Designing a minibinder for a RelE/ParE family toxin

How can a small helical protein hold on to a surface where greasy side chains, charges and polar backbone groups lie close together? The strands and loops of this site pose that problem. The target is a type II toxin-antitoxin system RelE/ParE family toxin from an unclassified Cenarchaeum, and the binder has 63 residues. All structures and binding effects here are computational predictions, with no experimental measurements behind them.

Target sequence: MTSEVKWILVQSRQYEKHRKRYQHDQNVSKTLCERLKSLQDAKDPERLGDIKVGPLNGAYGTRLSKSVRLLFMVDRGAKIIRLLGIGDHKNVYHHD

Starting binder: NKEKKKKIKEIKKRVKKYLKLMKKDDGPTASAIANAQRQFAEAGGVSLREVKRIFREVRAEMQ

Computed backbone of the complex, before any changes:
């Protein structure tokens, strides 16, 4: 039986640092808020992103702008979405 | 208050999972904890005060 379950978004330290980088970009910030709300309310959060290949195996990305993406992972057992980072697809996990 | 007790039990179970996940790094920042507590209150339909109490109980149990 399906119940309305809100996912808990886990903010990693890396995500917090990345979020500050974009705090002055109105379009990214607005879209981020919309995506976070959609993720919290989603039945299947994985469908809100595209699966990543290569070194980010198992992570999902969703666009915040043409070049900026939010990376996240879904933990269905805990009903938790781990927010991994924000940035350009190729650079989200470089240093930091 | 049977419904409230059930909500609190379920929230406590999820809070345990959250804190276990956060332990793997240097632990959550105060900002991250405040954000999570607000989310648990909204999702569980209980007051922020009750969620903060649950967090204290779980952290004590995990020591």
């Amino acid at each position: 039986m399906t119940s309305e379950v809100k996912w808990i978004l886990v903010q990693s330290r890396q995500y917090e640092k990345h979020r500050k980088r974009y705090q002055h970009d109105q379009n990214v910030s607005k879209t981020l808020c919309e995506r976070l709300k959609s993720l919290q309310d989603a039945k299947d959060p994985e469908r809100l992103g595209d699966i990543k290949v290569g070194p980010l195996n198992g992570a999902y990305g969703t666009r915040l702008s043409k070049s900026v993406r939010l990376l996240f992972m879904v933990d269905r057992g805990a009903k938790i979405i781990r927010l991994l980072g924000i940035g350009d697809h190729k650079n989200v996990y470089h240093h930091d | 208050n049977k419904e409230k007790k059930k909500k609190i039990k379920e929230i406590k179970k999820r809070v345990k999972k959250y804190l276990k996940l956060m332990k793997k790094d240097d632990g959550p920042t105060a900002s991250a904890i405040a954000n999570a507590q607000r989310q648990f209150a909204e999702a569980g339909g209980v007051s922020l005060r009750e969620v903060k109490r649950i967090f204290r109980e779980v952290r004590a149990e995990m020591q």

Each round edits the baseline, meaning the best binder so far. Target residues are marked as such, and all others belong to the binder.

1. Problem: What do K17V/M22Q/A32K/E42K do across helices 1 and 2? Solution: The variant scores level with the baseline and is set aside. Lys32 gains a salt bridge to target Glu16, while position 42 loses one to target Lys6. Val17 trades a hydrogen bond to the target backbone for contact with target Ile80, and Gln22 loosens contact with target Val10. Gains and losses may cancel.

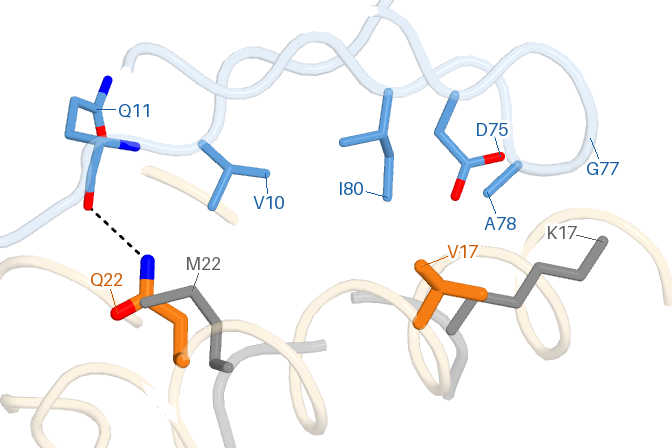
K17V/M22Q near target Val10, Gln11, Ala78 and Ile80, with old side chains gray, new ones orange and target residues blue. Throughout, dashed lines are the polar contacts of just the one model drawn; the text follows the consensus of the predictions, so the two can differ.

2. Problem: How does R14A/A32V/E42A/A43V fare? Solution: It scores far below the baseline, and no reliable binding pose emerges. The edits remove the Arg14 side chain, which hydrogen-bonds from helix 1 to the backbone of target Lys6 and Lys79, along with the charge of Glu42. Either loss could matter, but neither is isolated.

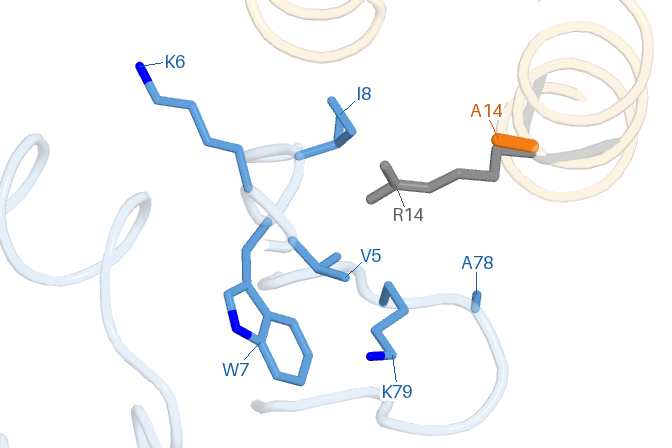
R14A, laid onto the earlier design's pose, near target Val5, Lys6 and Lys79.

3. Problem: What follows from Q39L in helix 2? Solution: The predicted effect is strongly negative, and the binder's placement becomes uncertain. Gln39 lies against target Ile8 and Leu9, hydrogen-bonding to the backbone of target Leu9 and to target Gln40. Leucine has similar bulk but lacks the amide that makes those bonds.

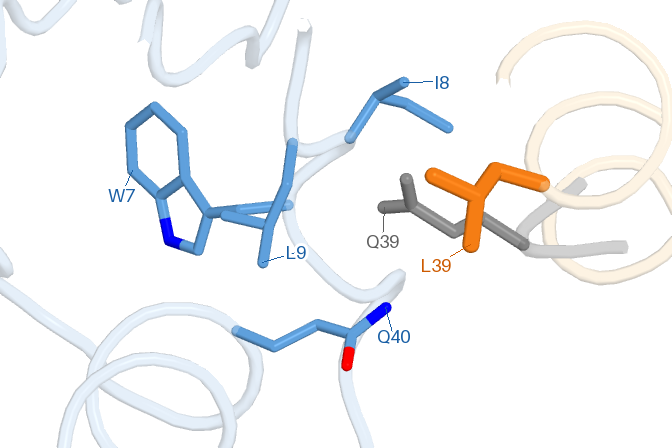
Q39L beside target Trp7, Ile8, Leu9 and Gln40.

4. Problem: What about Q39V at the same position? Solution: This also scores far below the baseline, again without a dependable pose. Short, branched valine offers a different nonpolar shape with the same result, suggesting that the missing amide is the difficulty.

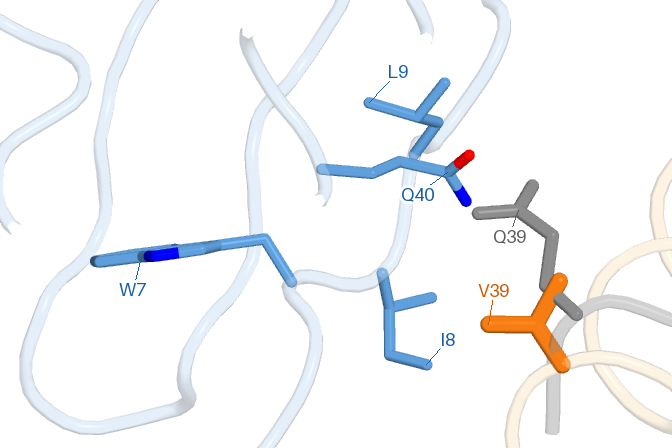
Q39V with target Trp7, Ile8, Leu9 and Gln40.

5. Problem: How does L21F in helix 1 compare? Solution: It scores about even, so Leu21 stays. Leucine rests on target Ile80, and the larger ring also reaches target Asp75 and Arg82. Nearby, Lys17 exchanges its hydrogen bond to the target backbone for a salt bridge with target Asp75. Broader contact brings no evident benefit.

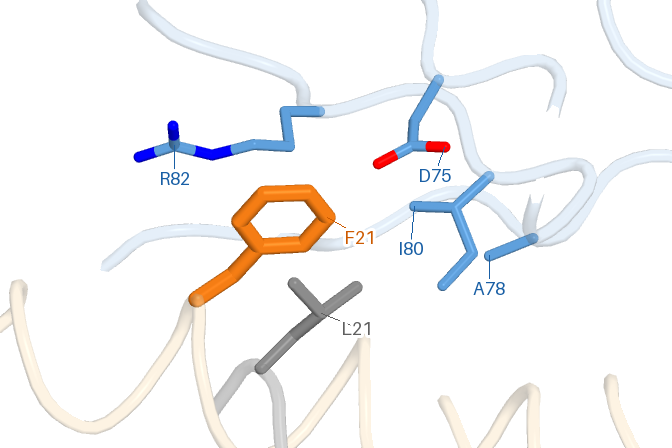
L21F near target Asp75, Ile80 and Arg82.

6. Problem: What does G44H do in helix 2? Solution: The predicted effect is positive, and His44 joins the baseline. Glycine makes no lasting contact, and histidine only grazes target Val5. Arg14 gains a hydrogen bond to the backbone of target Ala78, while Lys17 loses its bond to target Gly77. These small shifts do not clearly explain the gain.

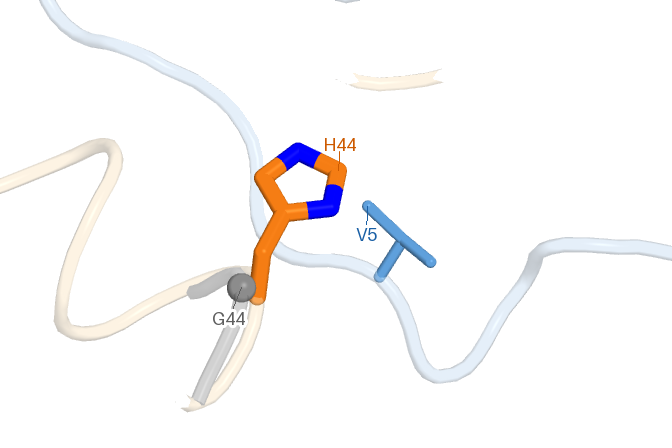
G44H beside target Val5.

7. Problem: Where does K23A in helix 1 leave the design? Solution: The predicted effect is neutral, and the baseline stands. Neither lysine nor alanine keeps contact with the target here, which probably accounts for the indifference.

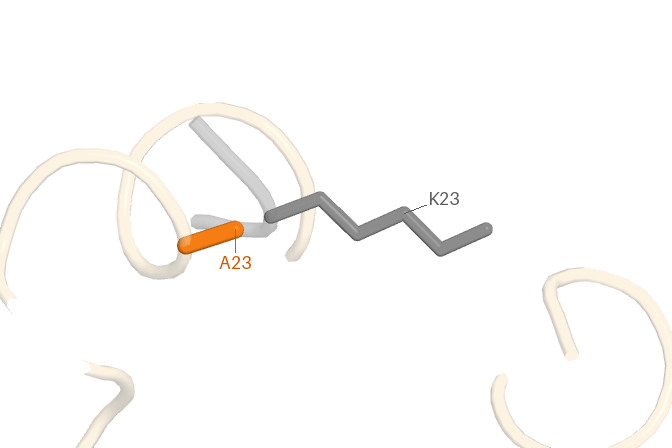
K23A, with no target residue close enough to draw.

8. Problem: What happens with K17R in helix 1? Solution: It scores above the baseline and is carried forward. Lys17 rests only on target Ala78, whereas arginine also lies against target Asp75 and Ile80 and forms a salt bridge with that aspartate. Its longer reach and broad charged tip appear to suit an acid bordered by nonpolar side chains.

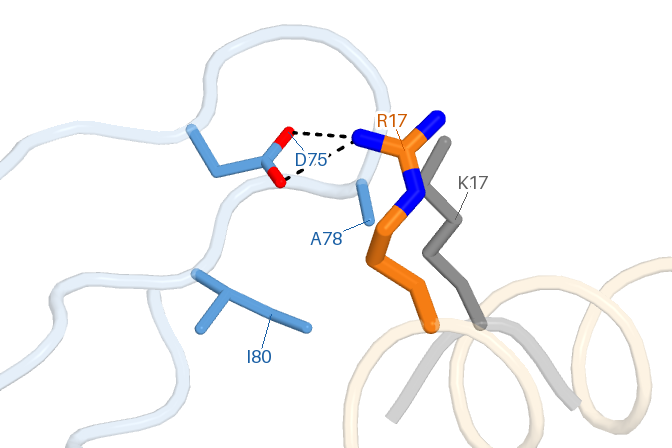
K17R among target Asp75, Ala78 and Ile80.

9. Problem: How does K24S, late in helix 1, perform? Solution: It roughly matches the baseline and is not kept. Both side chains merely brush target Arg82, so removing a positive charge near that arginine seems to matter little.

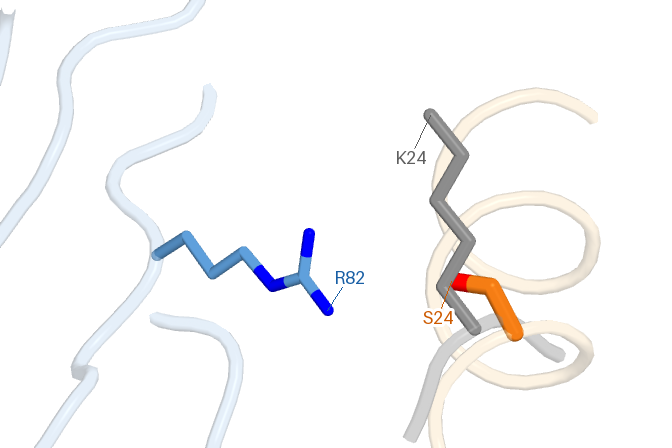
K24S near target Arg82.

10. Problem: What is the effect of R17L? Solution: The variant scores far below the baseline. Leucine keeps contact with target Ala78 but loses target Ile80 and the salt bridge to target Asp75. A nonpolar side chain apparently cannot replace arginine's combination of reach and charge.

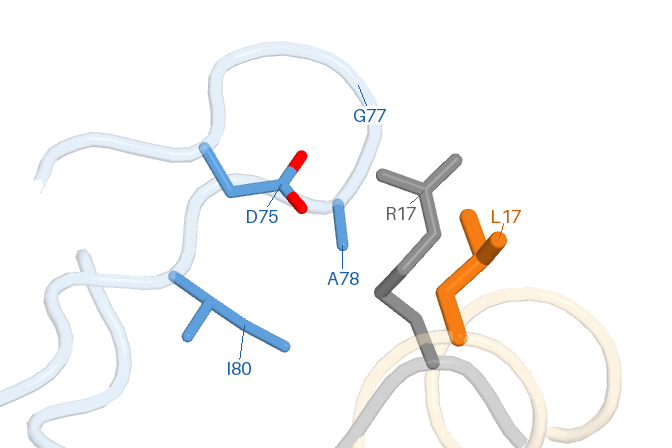
R17L near target Asp75, Gly77, Ala78 and Ile80.

11. Problem: What comes of R14S/D26H/G27A/N35D? Solution: The predicted effect is large and negative, with no trustworthy pose. Serine is probably too short to reach the target backbone as Arg14 does. The other edits alter the loop whose backbone bonds to target Arg13, and the amide that bonds to target Gln11, so the cause remains unresolved.

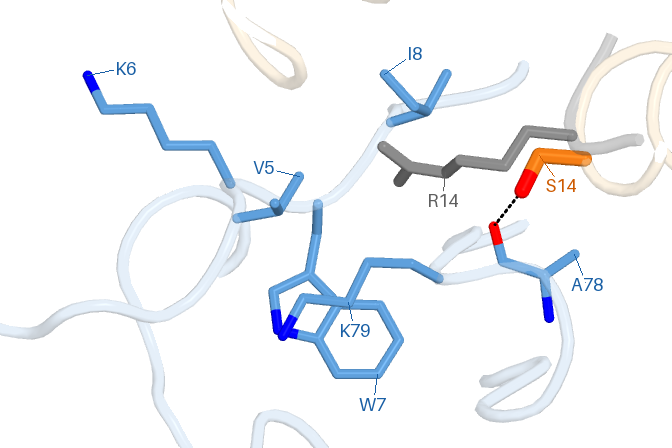
R14S with target Val5, Lys6, Ala78 and Lys79.

12. Problem: How does R14M/L21I/F40M/A43D compare? Solution: It scores far below the baseline and cannot be placed reliably. Methionine lacks the hydrogen-bond donors of Arg14, and the edits at 40 and 43 change the surroundings of target Ile8. Loss of Arg14 is again a plausible cause, though it never occurs alone.

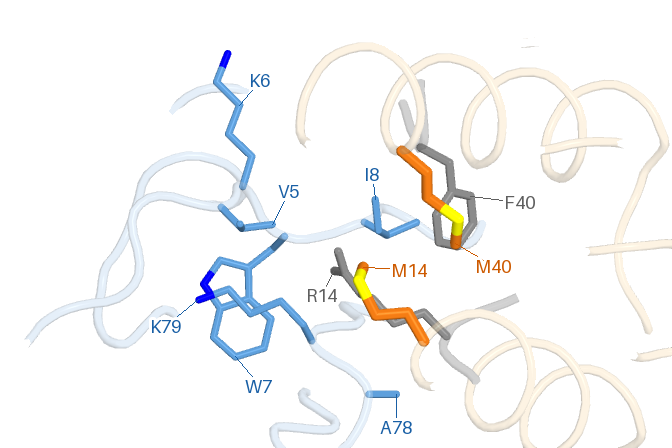
R14M/F40M near target Lys6, Ile8, Ala78 and Lys79.

13. Problem: What do D26G/N35S/E50D/M62L do together? Solution: The predicted effect is about neutral, leaving the baseline unchanged. Ser35 in helix 2 preserves the hydrogen bond to target Gln11, while loop position 26 gives up its backbone bond to target Arg13. Positions 50 and 62, in helix 3, have no persistent target contact before or after.

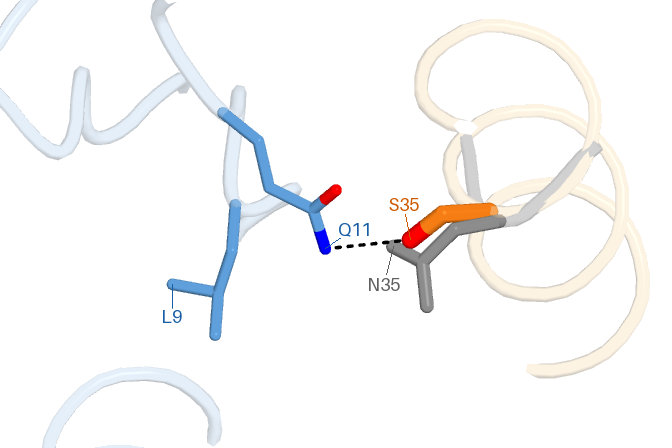
N35S beside target Leu9 and Gln11.

14. Problem: How does the design respond to Q39A? Solution: It scores far below the baseline. Alanine still touches target Ile8 but loses the hydrogen bonds to target Leu9 and Gln40, and Asn35 lets go of target Gln11. Together with the leucine and valine results, this points to glutamine's polar tip as an anchor.

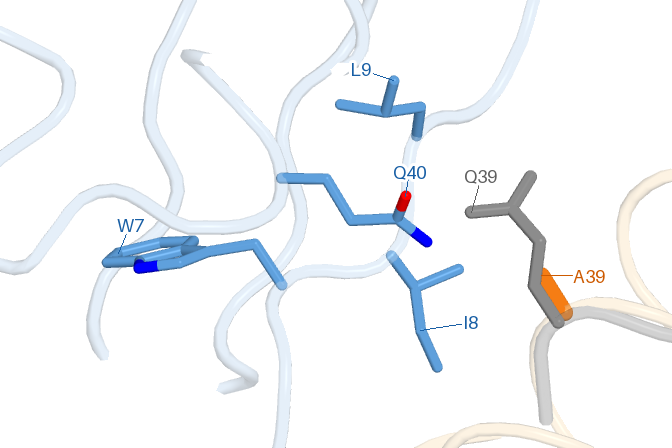
Q39A near target Trp7, Ile8, Leu9 and Gln40.

15. Problem: What results from L21F/D26T/A32I/Q39M? Solution: The predicted effect is strongly negative. Ile32 gains closer contact with target Gln11, Arg13 and Glu16, but Met39 keeps only target Ile8, and Met22 leaves target Val10. Losing the Gln39 hydrogen bonds is a likely explanation given the single edits there, although the other changes may contribute.

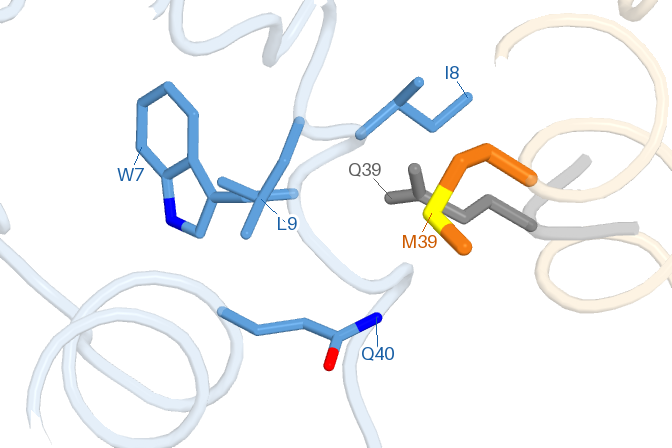
Q39M alongside target Trp7, Ile8, Leu9 and Gln40.

16. Problem: How does L21I/K24E/D26G fare in helix 1 and the following loop? Solution: It scores above the baseline and replaces it. Ile21 retains target Ile80 and adds target Arg82, while Gly26 keeps the backbone bond to target Arg13. Glu24 makes no stable contact, though its charge may suit the neighbourhood of target Arg82 better than lysine's. No single edit can take the credit.

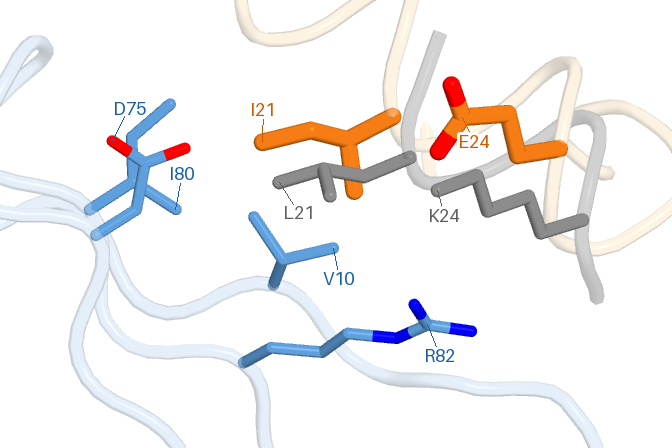
L21I/K24E near target Val10, Asp75, Ile80 and Arg82.

17. Problem: What happens with K6R/S31A/F40L/E42D? Solution: The predicted effect is positive, and all these edits are carried forward. In helix 2, Leu40 maintains contact with target Ile8, and Asp42 maintains the salt bridge to target Lys6. Binder positions 6 and 31 have no regular target contact. Elsewhere, Arg14 settles against target Ala78 and the Asp25 backbone bonds to target Arg13. The smaller side chains may let the binder seat better, but the cause is uncertain.

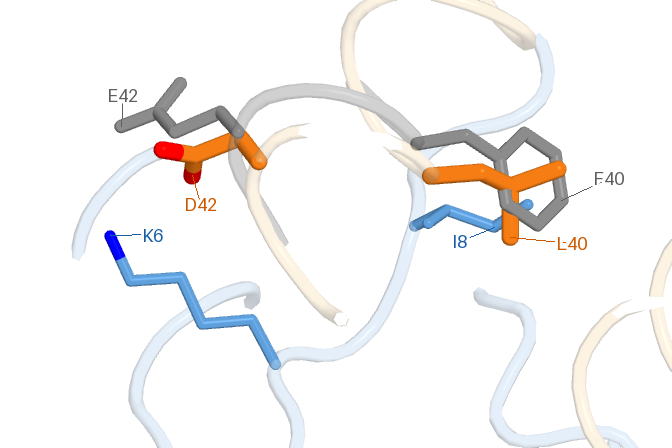
F40L/E42D beside target Lys6 and Ile8.

18. Problem: Where does K4L/E10L/R59D land? Solution: It scores on a par with the baseline and is not adopted. Leu10 in helix 1 picks up a nonpolar contact with target Met1, while positions 4 and 59 remain unengaged. Touching a possibly mobile chain end may add little.

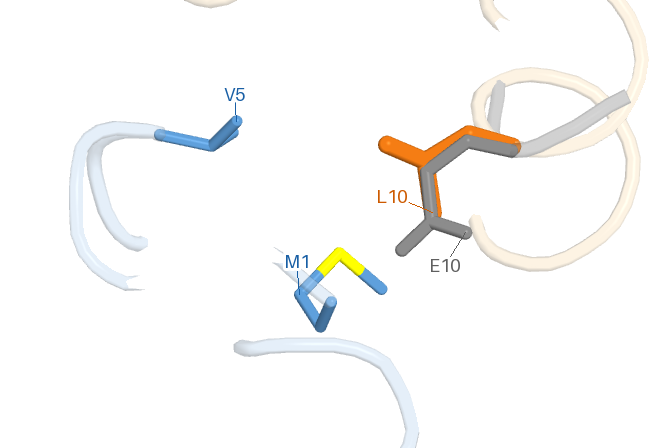
E10L near target Met1 and Val5.

19. Problem: What is the effect of R17V/D25E/L40Y/A43I? Solution: The variant scores far below the baseline, with no convincing pose. Valine cannot form the Arg17 salt bridge, Glu25 lengthens a residue fitted against target Ser12 and Arg13, and the other edits add bulk to helix 2. Lost charge pairing and crowding are both possible causes.

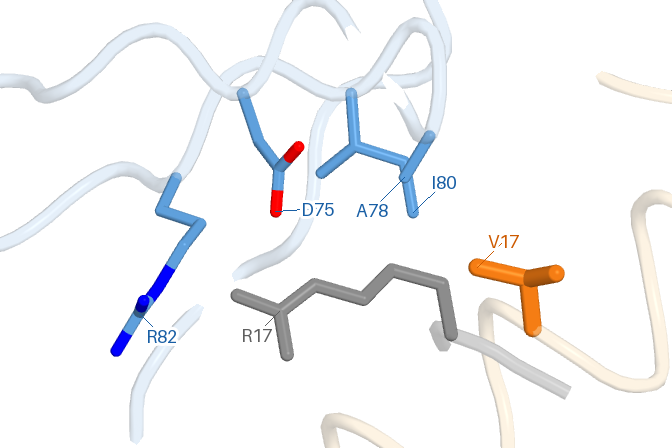
R17V among target Asp75, Ala78, Ile80 and Arg82.

The best design overall comes from round 17. It carries K6R/K17R/L21I/K24E/D26G/S31A/F40L/E42D/G44H, scores far above the starting binder, and has a confidently predicted interface.

Final binder: NKEKKRKIKEIKKRVKRYLKIMKEDGGPTAAAIANAQRQLADAHGVSLREVKRIFREVRAEMQ

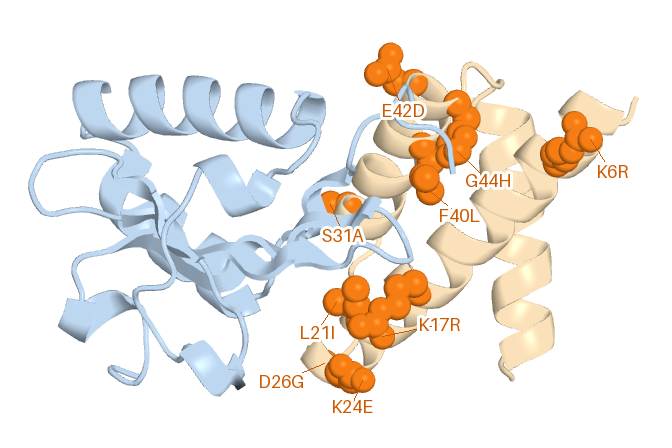
The final complex, with the target pale blue, the binder pale orange and side chains that differ from the start as orange spheres.

What does this target want from a binder? The predictions most clearly favor glutamine at 39, hydrogen-bonding to the backbone of target Leu9 and to target Gln40, and arginine at 17, pairing with target Asp75 while lying on target Ala78 and Ile80. They also favor keeping Arg14 for its bonds to the target backbone, though that evidence comes only from combined edits.

Around these anchors, the favored design places Tyr18 and Met22 on target Val10, Ile21 on target Ile80 and Arg82, Leu40 on target Ile8, and His44 on target Val5. Polar support comes from an acid at 42 facing target Lys6, a small hydrogen-bonding side chain at 35 facing target Gln11, and the backbone of residues 25 to 27 meeting target Arg13.

The predictions argue against replacing Gln39 or Arg17, and probably Arg14, with nonpolar side chains, even ones of similar size. They show no evident reward for simply adding contact, as with Phe21 or Leu10, and favor adjustments that leave the polar anchors in place.